The target is a lipocalin-like domain-containing protein from Spirosomataceae.

Target sequence: MNTFLRASLLLLVCFSCKEETPAPTKTELLTGRPWKWVGGAVTPAFDVFSNGNLSNGEYWSQAPKCWQDDIRVFTTAGKFTHEEGATKCNVADPQIYAQGTWQFDASEKVVKINDSALGEQMWEIQELTATTLKVVEVYQEKGKTYTFNYSFTR

Starting binder sequence: MPMVQKELLRIPGYKEAFEKKDEFEKDPKAFAKKIAGSKEDLELIKKYPLPFYQELMKEIEKLQ

Here is the predicted structure of the unmutated complex.
């Protein structure tokens, strides 16, 4: 009696679970809606702003406001755009600041971007959800290796 | 150059500072000779203060 009732309940739950929407792919999470840059940090200490002051950890509180209303868009066709928002850092810049291509690496752990303004960028994904993109860029200078964290939201 | 510094190049004052920093680091002595010989360049450096100003002044002093 109890075994048959438990088996029937489990079957009902399994049928309900099969009706749930599948988890989105990394492509579906990355593409479509625009991303806004909302955070930045570096380790070890680095002179991010070229002013003689080392940043060690979060530097976003000092970031220019003209970065914060920009949008970055990834398409399923492999296109990348970086557009100015209402606030341009340089009023002479085009509204579409940069455009180019993107692709995942074979493991979908790295986003490779090649755009008209910044050239090649290699972002190691630390977090990718419907609303959050956190990436790492590894940079080497004068025999030191720096880890730059960038956070985006949508 | 990391992405965050490439983004600073969108700001005209920072772009000029980065260009001078790169030139100085490639050949500090040649940069110091160029600056020491030009009052116009010294005035420009005051307008766009360089993070490597102390190192530059040391190299200029060696030319004396």
């Amino acid at each position: 009696m109890n075994t048959f009732l438990r088996a029937s309940l489990l079957l009902l739950v399994c049928f309900s679970c099969k009706e749930e929407t599948p988890a989105p792919t990394k492509t579906e999470l990355l593409t479509g809606r625009p991303w806004k840059w909302v955070g930045g940090a570096v380790t070890p200490a680095f002179d991010v702003f070229s002013n003689g002051n080392l940043s060690n950890g979060e530097y976003w509180s000092q970031a220019p406001k003209c970065w914060q209303d920009d949008i970055r868009v990834f398409t399923t066709a492999g296109k990348f755009t970086h557009e100015e928002g209402a606030t341009k850092c340089n009023v002479a810049d085009p509204q579409i600041y940069a455009q180019g291509t993107w692709q995942f690496d074979a493991s979908e752990k790295v986003v490779k971007i090649n755009d008209s303004a910044l050239g090649e960028q290699m972002w190691e994904i630390q977090e990718l959800t419907a609303t959050t993109l956190k990436v790492v860029e590894v940079y080497q200078e004068k025999g030191k290796t720096y880890t730059f964290n960038y956070s985006f939201t949508r | 150059m990391p992405m965050v510094q490439k983004e600073l190049l969108r700001i005209p004052g920072y772009k000029e500072a980065f260009e001078k920093k790169d030139e100085f680091e490639k050949d500090p002595k040649a940069f110091a000779k160029k600056i020491a010989g030009s009052k116009e360049d010294l005035e420009l450096i005051k307008k766009y203060p360089l993070p490597f100003y102390q190192e530059l002044m040391k190299e200029i002093e060696k030319l004396q």

All structures here are computed, so every effect on binding is a prediction rather than a measurement.

## Trial 1: K6G+R10W

In the starting design, the first baseline, binder K6 touches target L118, while R10 forms salt bridges with target D70 and E84 and a hydrogen bond with H82. With K6G+R10W, the design is predicted to bind more weakly. No reliable pose emerges; lost charge pairing and a helix loosened by glycine are both plausible causes.

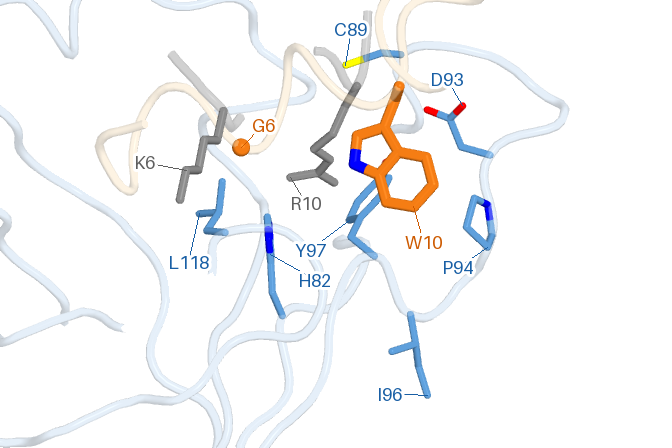
K6G+R10W near target H82, Y97 and L118, with old side chains gray, new ones orange and target residues blue. The close-ups each come from a single predicted structure, whose polar contacts are dashed; the discussion ignores those that don't recur across predictions.

## Trial 2: M3H+P49L

Binder M3, in the first helix, rests against target W37, W123 and Y150; loop residue P49 has no lasting contact. The modelled interface improves, and M3H+P49L becomes the baseline. H3 hydrogen-bonds to target E137 and the backbone of L118 and E120, while L49 grazes target S50. The new polar contacts may help, but neither edit is tested alone.

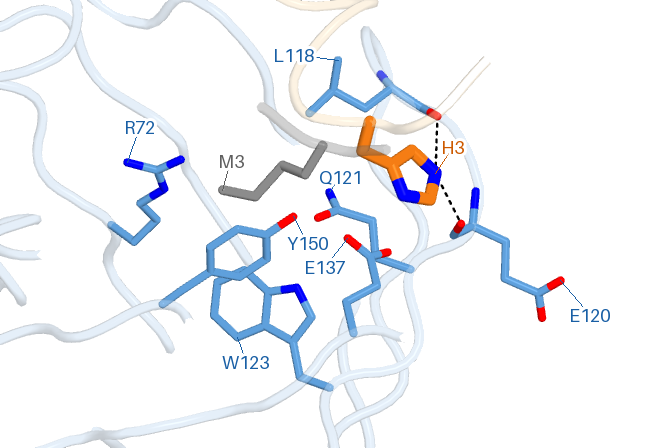
M3H among target L118, E120, Q121 and E137.

## Trial 3: Q5H

Binder Q5 lies against target F46 and hydrogen-bonds to S50 and the D47 backbone. Q5H is predicted to weaken binding. Histidine keeps the F46 and D47 contacts but not the S50 bond, and binder H3 loses target L118. The ring may fit less easily than a flexible chain.

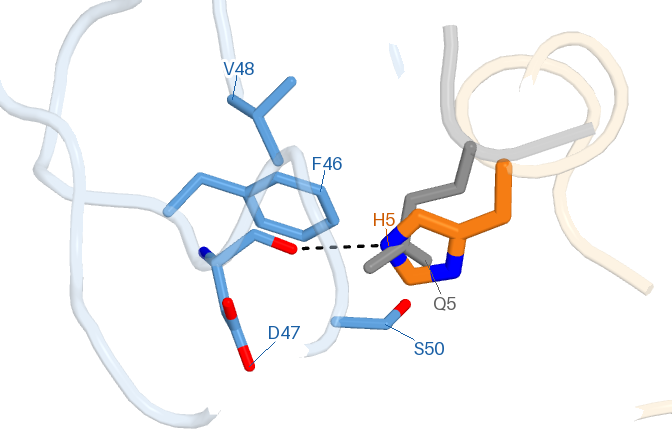
Q5H beside target F46, D47 and S50.

## Trial 4: E7H

Binder E7 touches target W67 and L118 and forms a salt bridge with R72. E7H leaves predicted binding about the same, and the baseline stands. Histidine hydrogen-bonds to target D70 and Y97, which may compensate for the missing salt bridge.

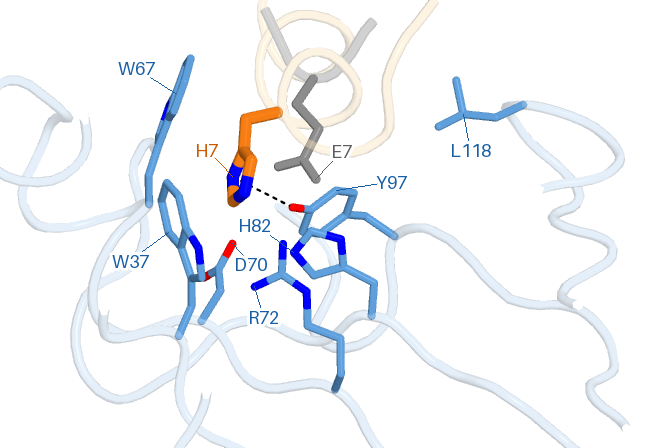
E7H among target W67, D70, R72 and Y97.

## Trial 5: P51S

Binder P51, in the fifth helix, only brushes target D47, S50 and G52. The predicted effect of P51S is strongly negative, and the binder cannot be placed reliably. Such light contacts do not explain this; proline's rigidity may support the binder's own shape.

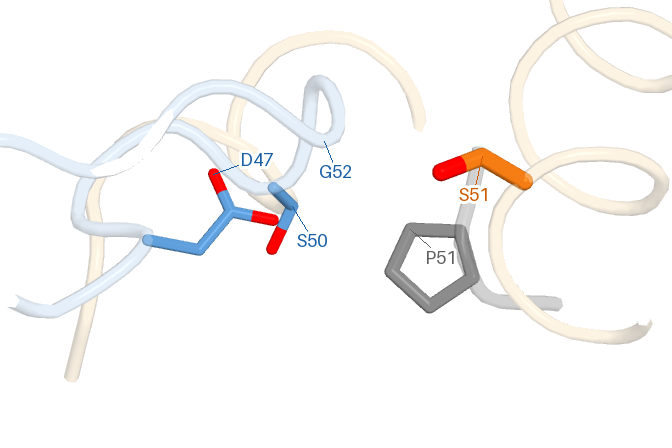
P51S overlaid on the baseline pose, near target D47, S50 and G52.

## Trial 6: P2Y+E7V+Y48T

Binder P2 sits against target F46, Y139 and F148, E7 pairs with target R72, and Y48 skims target F49 and S50. The variant is expected to be a much weaker binder. It has no dependable pose, and the blame cannot be divided, though crowding at position 2 or lost polarity at 7 could contribute.

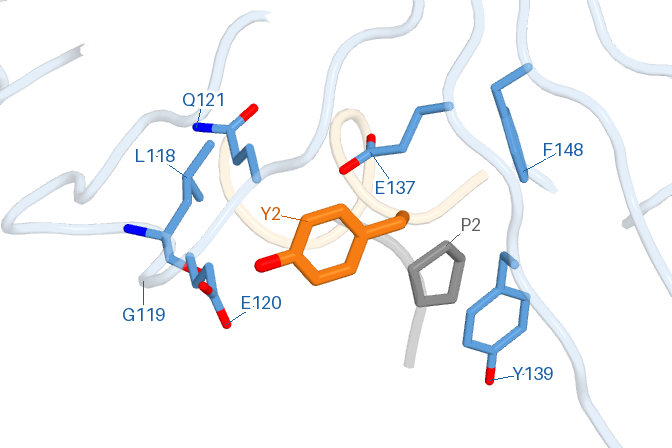
P2Y overlaid on the baseline pose, near target E137, Y139 and F148.

## Trial 7: K6N+I11T

Binder K6 hydrogen-bonds to the backbone of target L118, and loop residue I11 contacts target P64 and C89. With K6N+I11T, the modelled interface deteriorates. N6 bonds to target D115 instead, and T11 only grazes N90. Smaller and more polar, threonine may leave a hydrophobic patch uncovered.

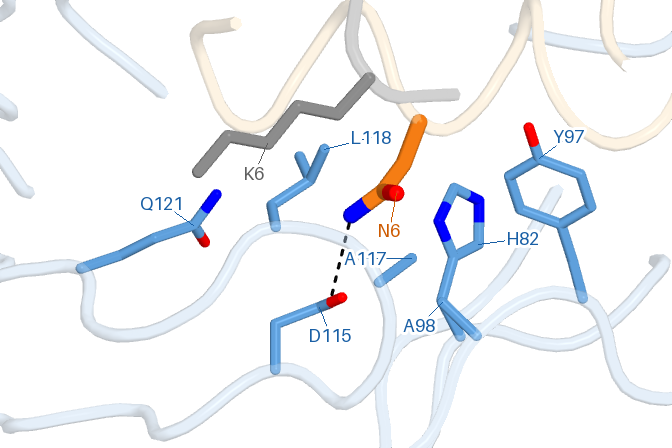
K6N near target D115 and L118, with the baseline overlaid on the new pose.

## Trial 8: Q5N

Q5N shortens by one methylene the binder side chain that reaches target F46, D47 and S50. The design is predicted to bind far more weakly, and its placement is uncertain. Because the amide remains, shorter reach or asparagine's lower helix propensity is the likelier cause.

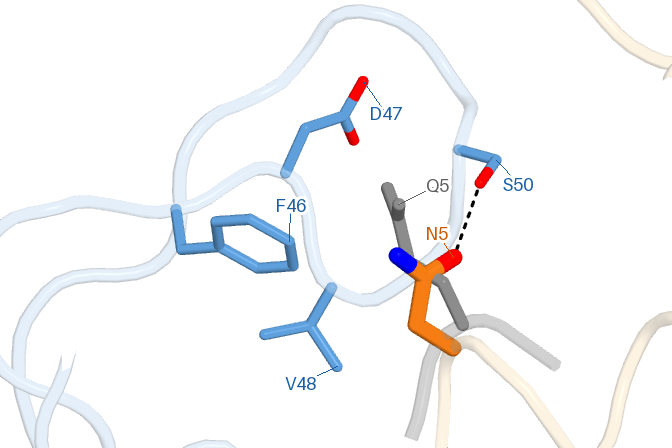
Q5N beside target F46, D47 and S50.

## Trial 9: Y48L

Binder Y48, in the fourth helix, makes only glancing contact with target F49 and S50. Y48L is predicted to strengthen binding and is carried forward. Leucine is similarly peripheral, near target S50 and N51, while the backbone of binder M1 gains a hydrogen bond to target Y139. Other contacts are lost, leaving no clear explanation.

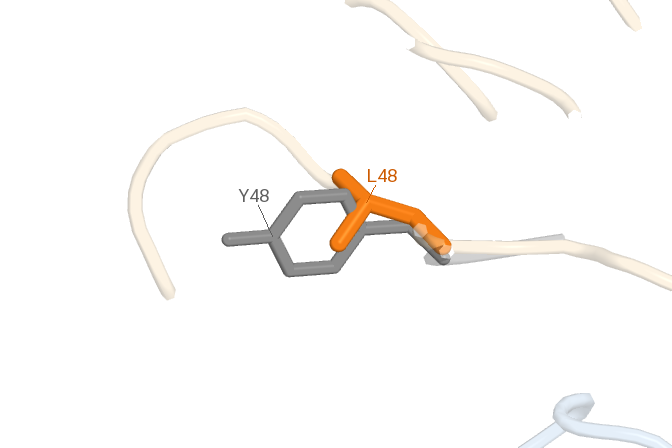
Y48L, with no target residue close enough to be drawn.

## Trial 10: H3M+Q5M+L50K

Binder H3 hydrogen-bonds to target L118, E120 and E137, Q5 bonds to target D47 and S50, and L50 brushes target S50 and N51. The predicted effect is positive, and all three edits enter the baseline. M3 returns to target W37, W123 and Y150, and binder V4 gains packing on W37 and Y150 and a backbone bond to the latter. M5 keeps only target F46, and K50 stays peripheral. Hydrophobic burial plausibly outweighs the lost polar contacts, though no single edit can be credited.

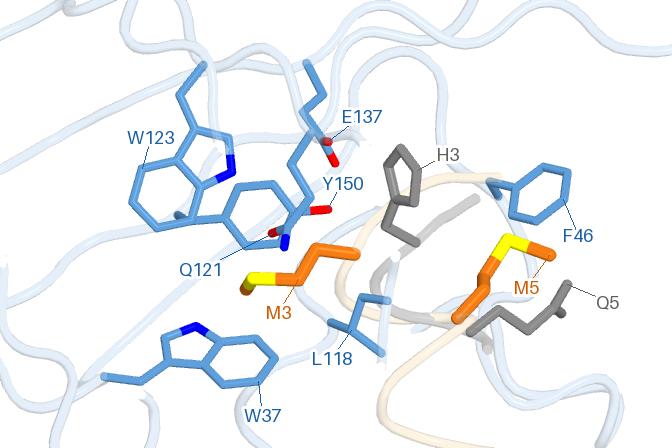
H3M+Q5M among target W37, F46, W123 and Y150.

## Trial 11: V4P+M5E

Binder V4 nestles among target W37, V48, Y59, W67, F148 and Y150, with a backbone hydrogen bond to Y150; M5 touches target F46. The modelled interface deteriorates sharply. Proline, which has no amide hydrogen, loses that bond, and E5 bonds to target S50 but approaches the like-charged E141. Either could be costly.

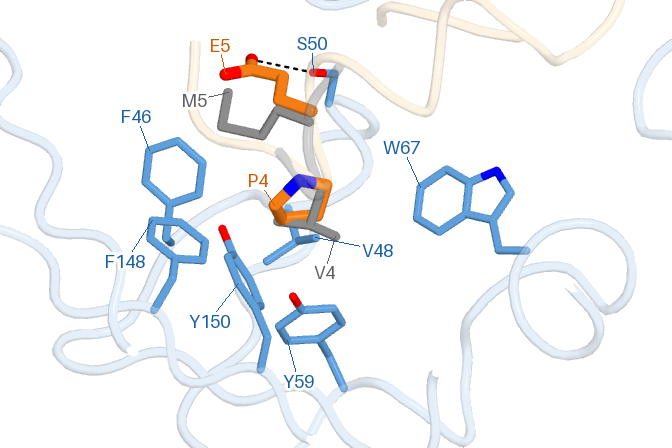
V4P+M5E near target F46, S50, W67 and Y150.

## Trial 12: E7L+L8I+R10V

Binder E7 and R10 make salt bridges with the target's R72, D70 and E84 cluster, while L8 contacts target F49 and W67. Together the edits are predicted to weaken binding greatly, leaving no trustworthy pose. Hydrophobic replacements probably deprive the charged cluster of partners.

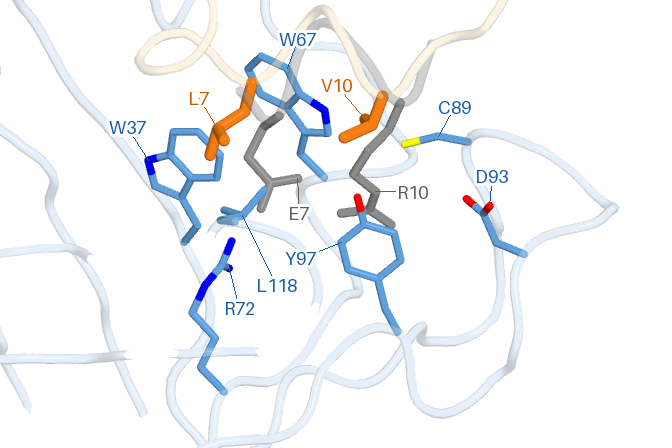
E7L+R10V overlaid on the baseline pose, near target W67, R72 and Y97.

## Trial 13: M3Y+V4P+Q54F

Binder M3 and V4 lie among target aromatics, both bonding through their backbones to Y150; Q54 has no stable contact. This variant is expected to be a weaker binder. Y3 adds a hydrogen bond to target R72 and F54 remains unengaged, but both Y150 bonds disappear, a likely cost.

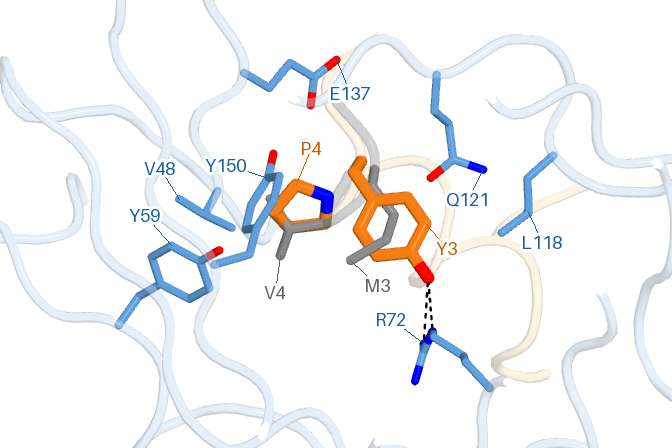
M3Y+V4P among target Y59, R72, E137 and Y150.

## Trial 14: L8V

Binder L8, in the first helix, leans on target F49 and W67. With L8V, the design is predicted to bind much more tightly and becomes the baseline. Valine keeps both partners, while binder E7 gains a backbone hydrogen bond to target W67 and M5 reaches target Y139. The smaller side chain may let the helix settle closer.

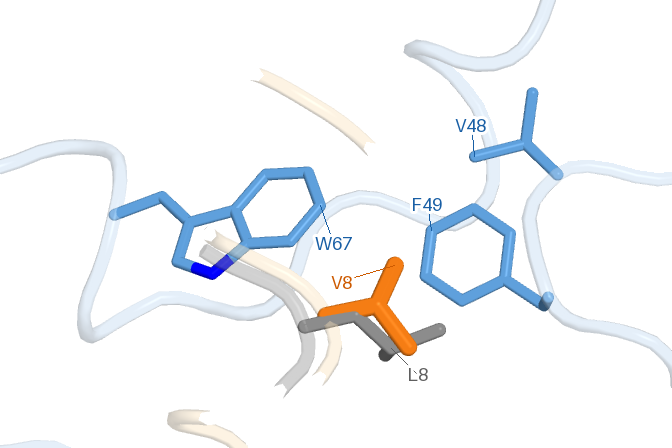
L8V beside target V48, F49 and W67.

## Trial 15: M5F+P12I+F18N

Binder M5 touches target F46 and Y139, P12 touches target C89, and F18 touches target S50. The predicted effect is strongly negative. F5 adds target F148, but the binder shifts and neither I12 nor N18 holds a contact, suggesting that the extra aromatic packing cannot replace these outer supports.

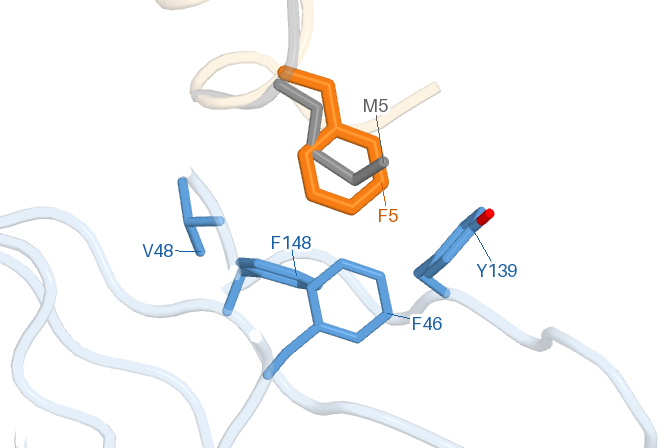
M5F among target F46, Y139 and F148.

## Trial 16: V4Y

Binder V4 occupies the hydrophobic pocket that includes target W37, Y59 and W67. V4Y is predicted to weaken binding. Tyrosine gives up those residues and lies against target F46, V48 and F148, while binder M3 loses its backbone bond to target Y150. The ring seems unable to take valine's seat.

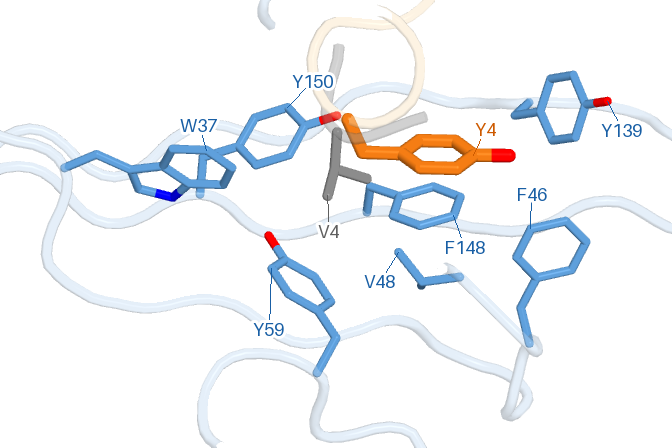
V4Y near target W37, F46, Y59 and F148.

## Trial 17: I11N+P51V

Binder I11 covers target F49, P64 and W67, and P51 meets target N51 and G52. The modelled interface deteriorates greatly. N11 merely grazes target C89, and V51 retains only G52. Lost hydrophobic cover and lost proline rigidity may both matter, despite a new salt bridge from binder R10 to target D93.

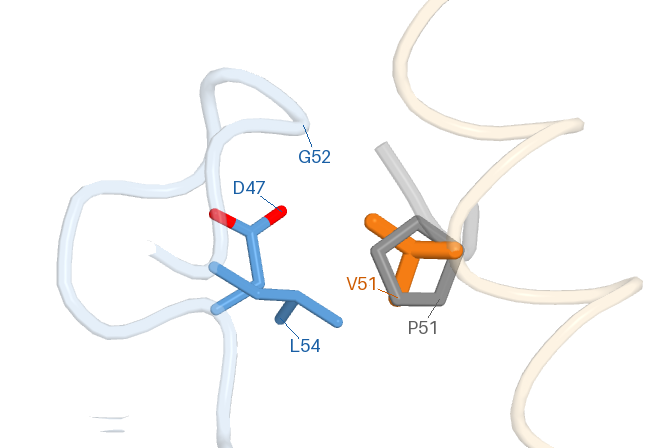
P51V near target D47, G52 and L54, with the baseline overlaid on the new pose.

## Trial 18: V4W

V4W replaces the binder valine held by target W37, Y59, W67 and their neighbors. Predicted binding is essentially unchanged, and valine stays. Like tyrosine, tryptophan loses those partners, but it also packs against target Y139 and Y150. This broader contact may compensate, so bulk alone does not explain the tyrosine result.

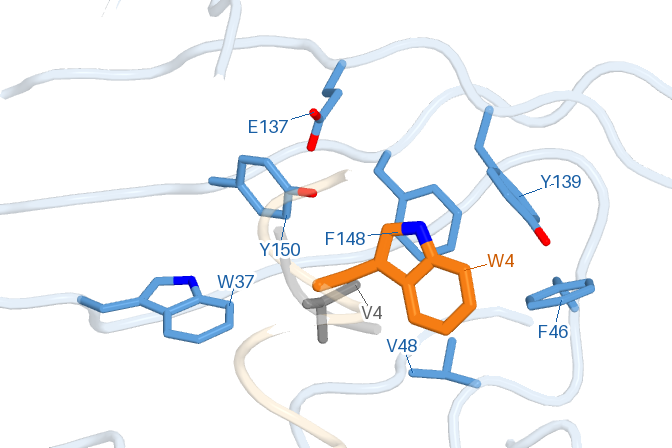
V4W near target F46, Y139, F148 and Y150.

## Trial 19: P2V+I11F+L48Q

Binder P2 contacts target Y139 and F148, I11 contacts target F49, P64 and W67, and L48 skirts the target's S50 loop. The variant is expected to be a far weaker binder. V2 and F11 keep and extend their contacts and Q48 stays marginal, but binder E7 loses its backbone bond to target W67 and P12 loses target C89. The bulkier F11 may displace its neighbors, although the contacts hardly explain so large an effect.

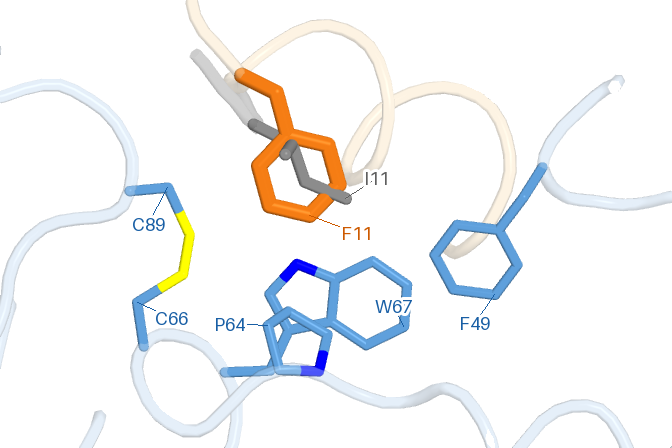
I11F among target F49, P64, W67 and C89.

## What the predictions favor

The best design is that of trial 14. It differs from the start by Q5M+L8V+Y48L+P49L+L50K, has a confidently modelled interface, and is predicted to bind much more tightly.

Final binder sequence: MPMVMKEVLRIPGYKEAFEKKDEFEKDPKAFAKKIAGSKEDLELIKKLLKPFYQELMKEIEKLQ

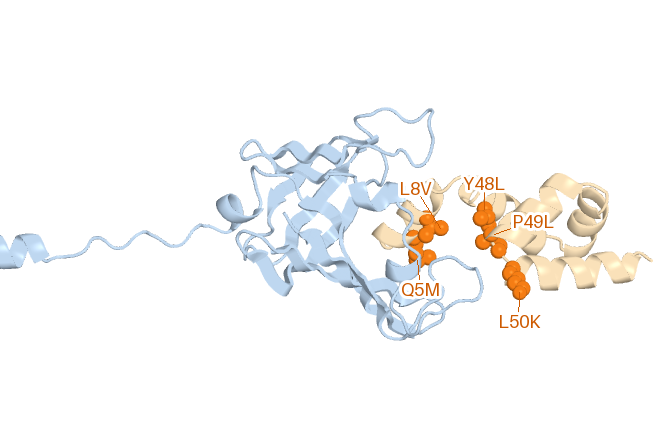
The final complex, with the target pale blue, the binder pale orange and side chains that differ from the start as orange spheres.

The binder's first helix and flanking loops carry most of the interface. Against the target's aromatic surface, the predictions favor hydrophobic side chains of fitting size: methionine at 3 for target W37, W123 and Y150, valine at 4 with its backbone bonded to target Y150, a long flexible residue at 5, and isoleucine at 11. Valine at 8, against target F49 and W67, is the clearest single gain. The target's charged cluster appears to need polar partners, supplied by binder R10 and E7, with histidine tolerated at 7. At the rim, the predictions favor proline at binder position 51 and leucine over tyrosine at 48.

They disfavor tyrosine at 4, although tryptophan is tolerated, as well as histidine or asparagine at 5 and serine at 51. On the less certain evidence of combined edits, they also argue against proline at 4, hydrophobic residues at 7 and 10, and small polar residues at 11.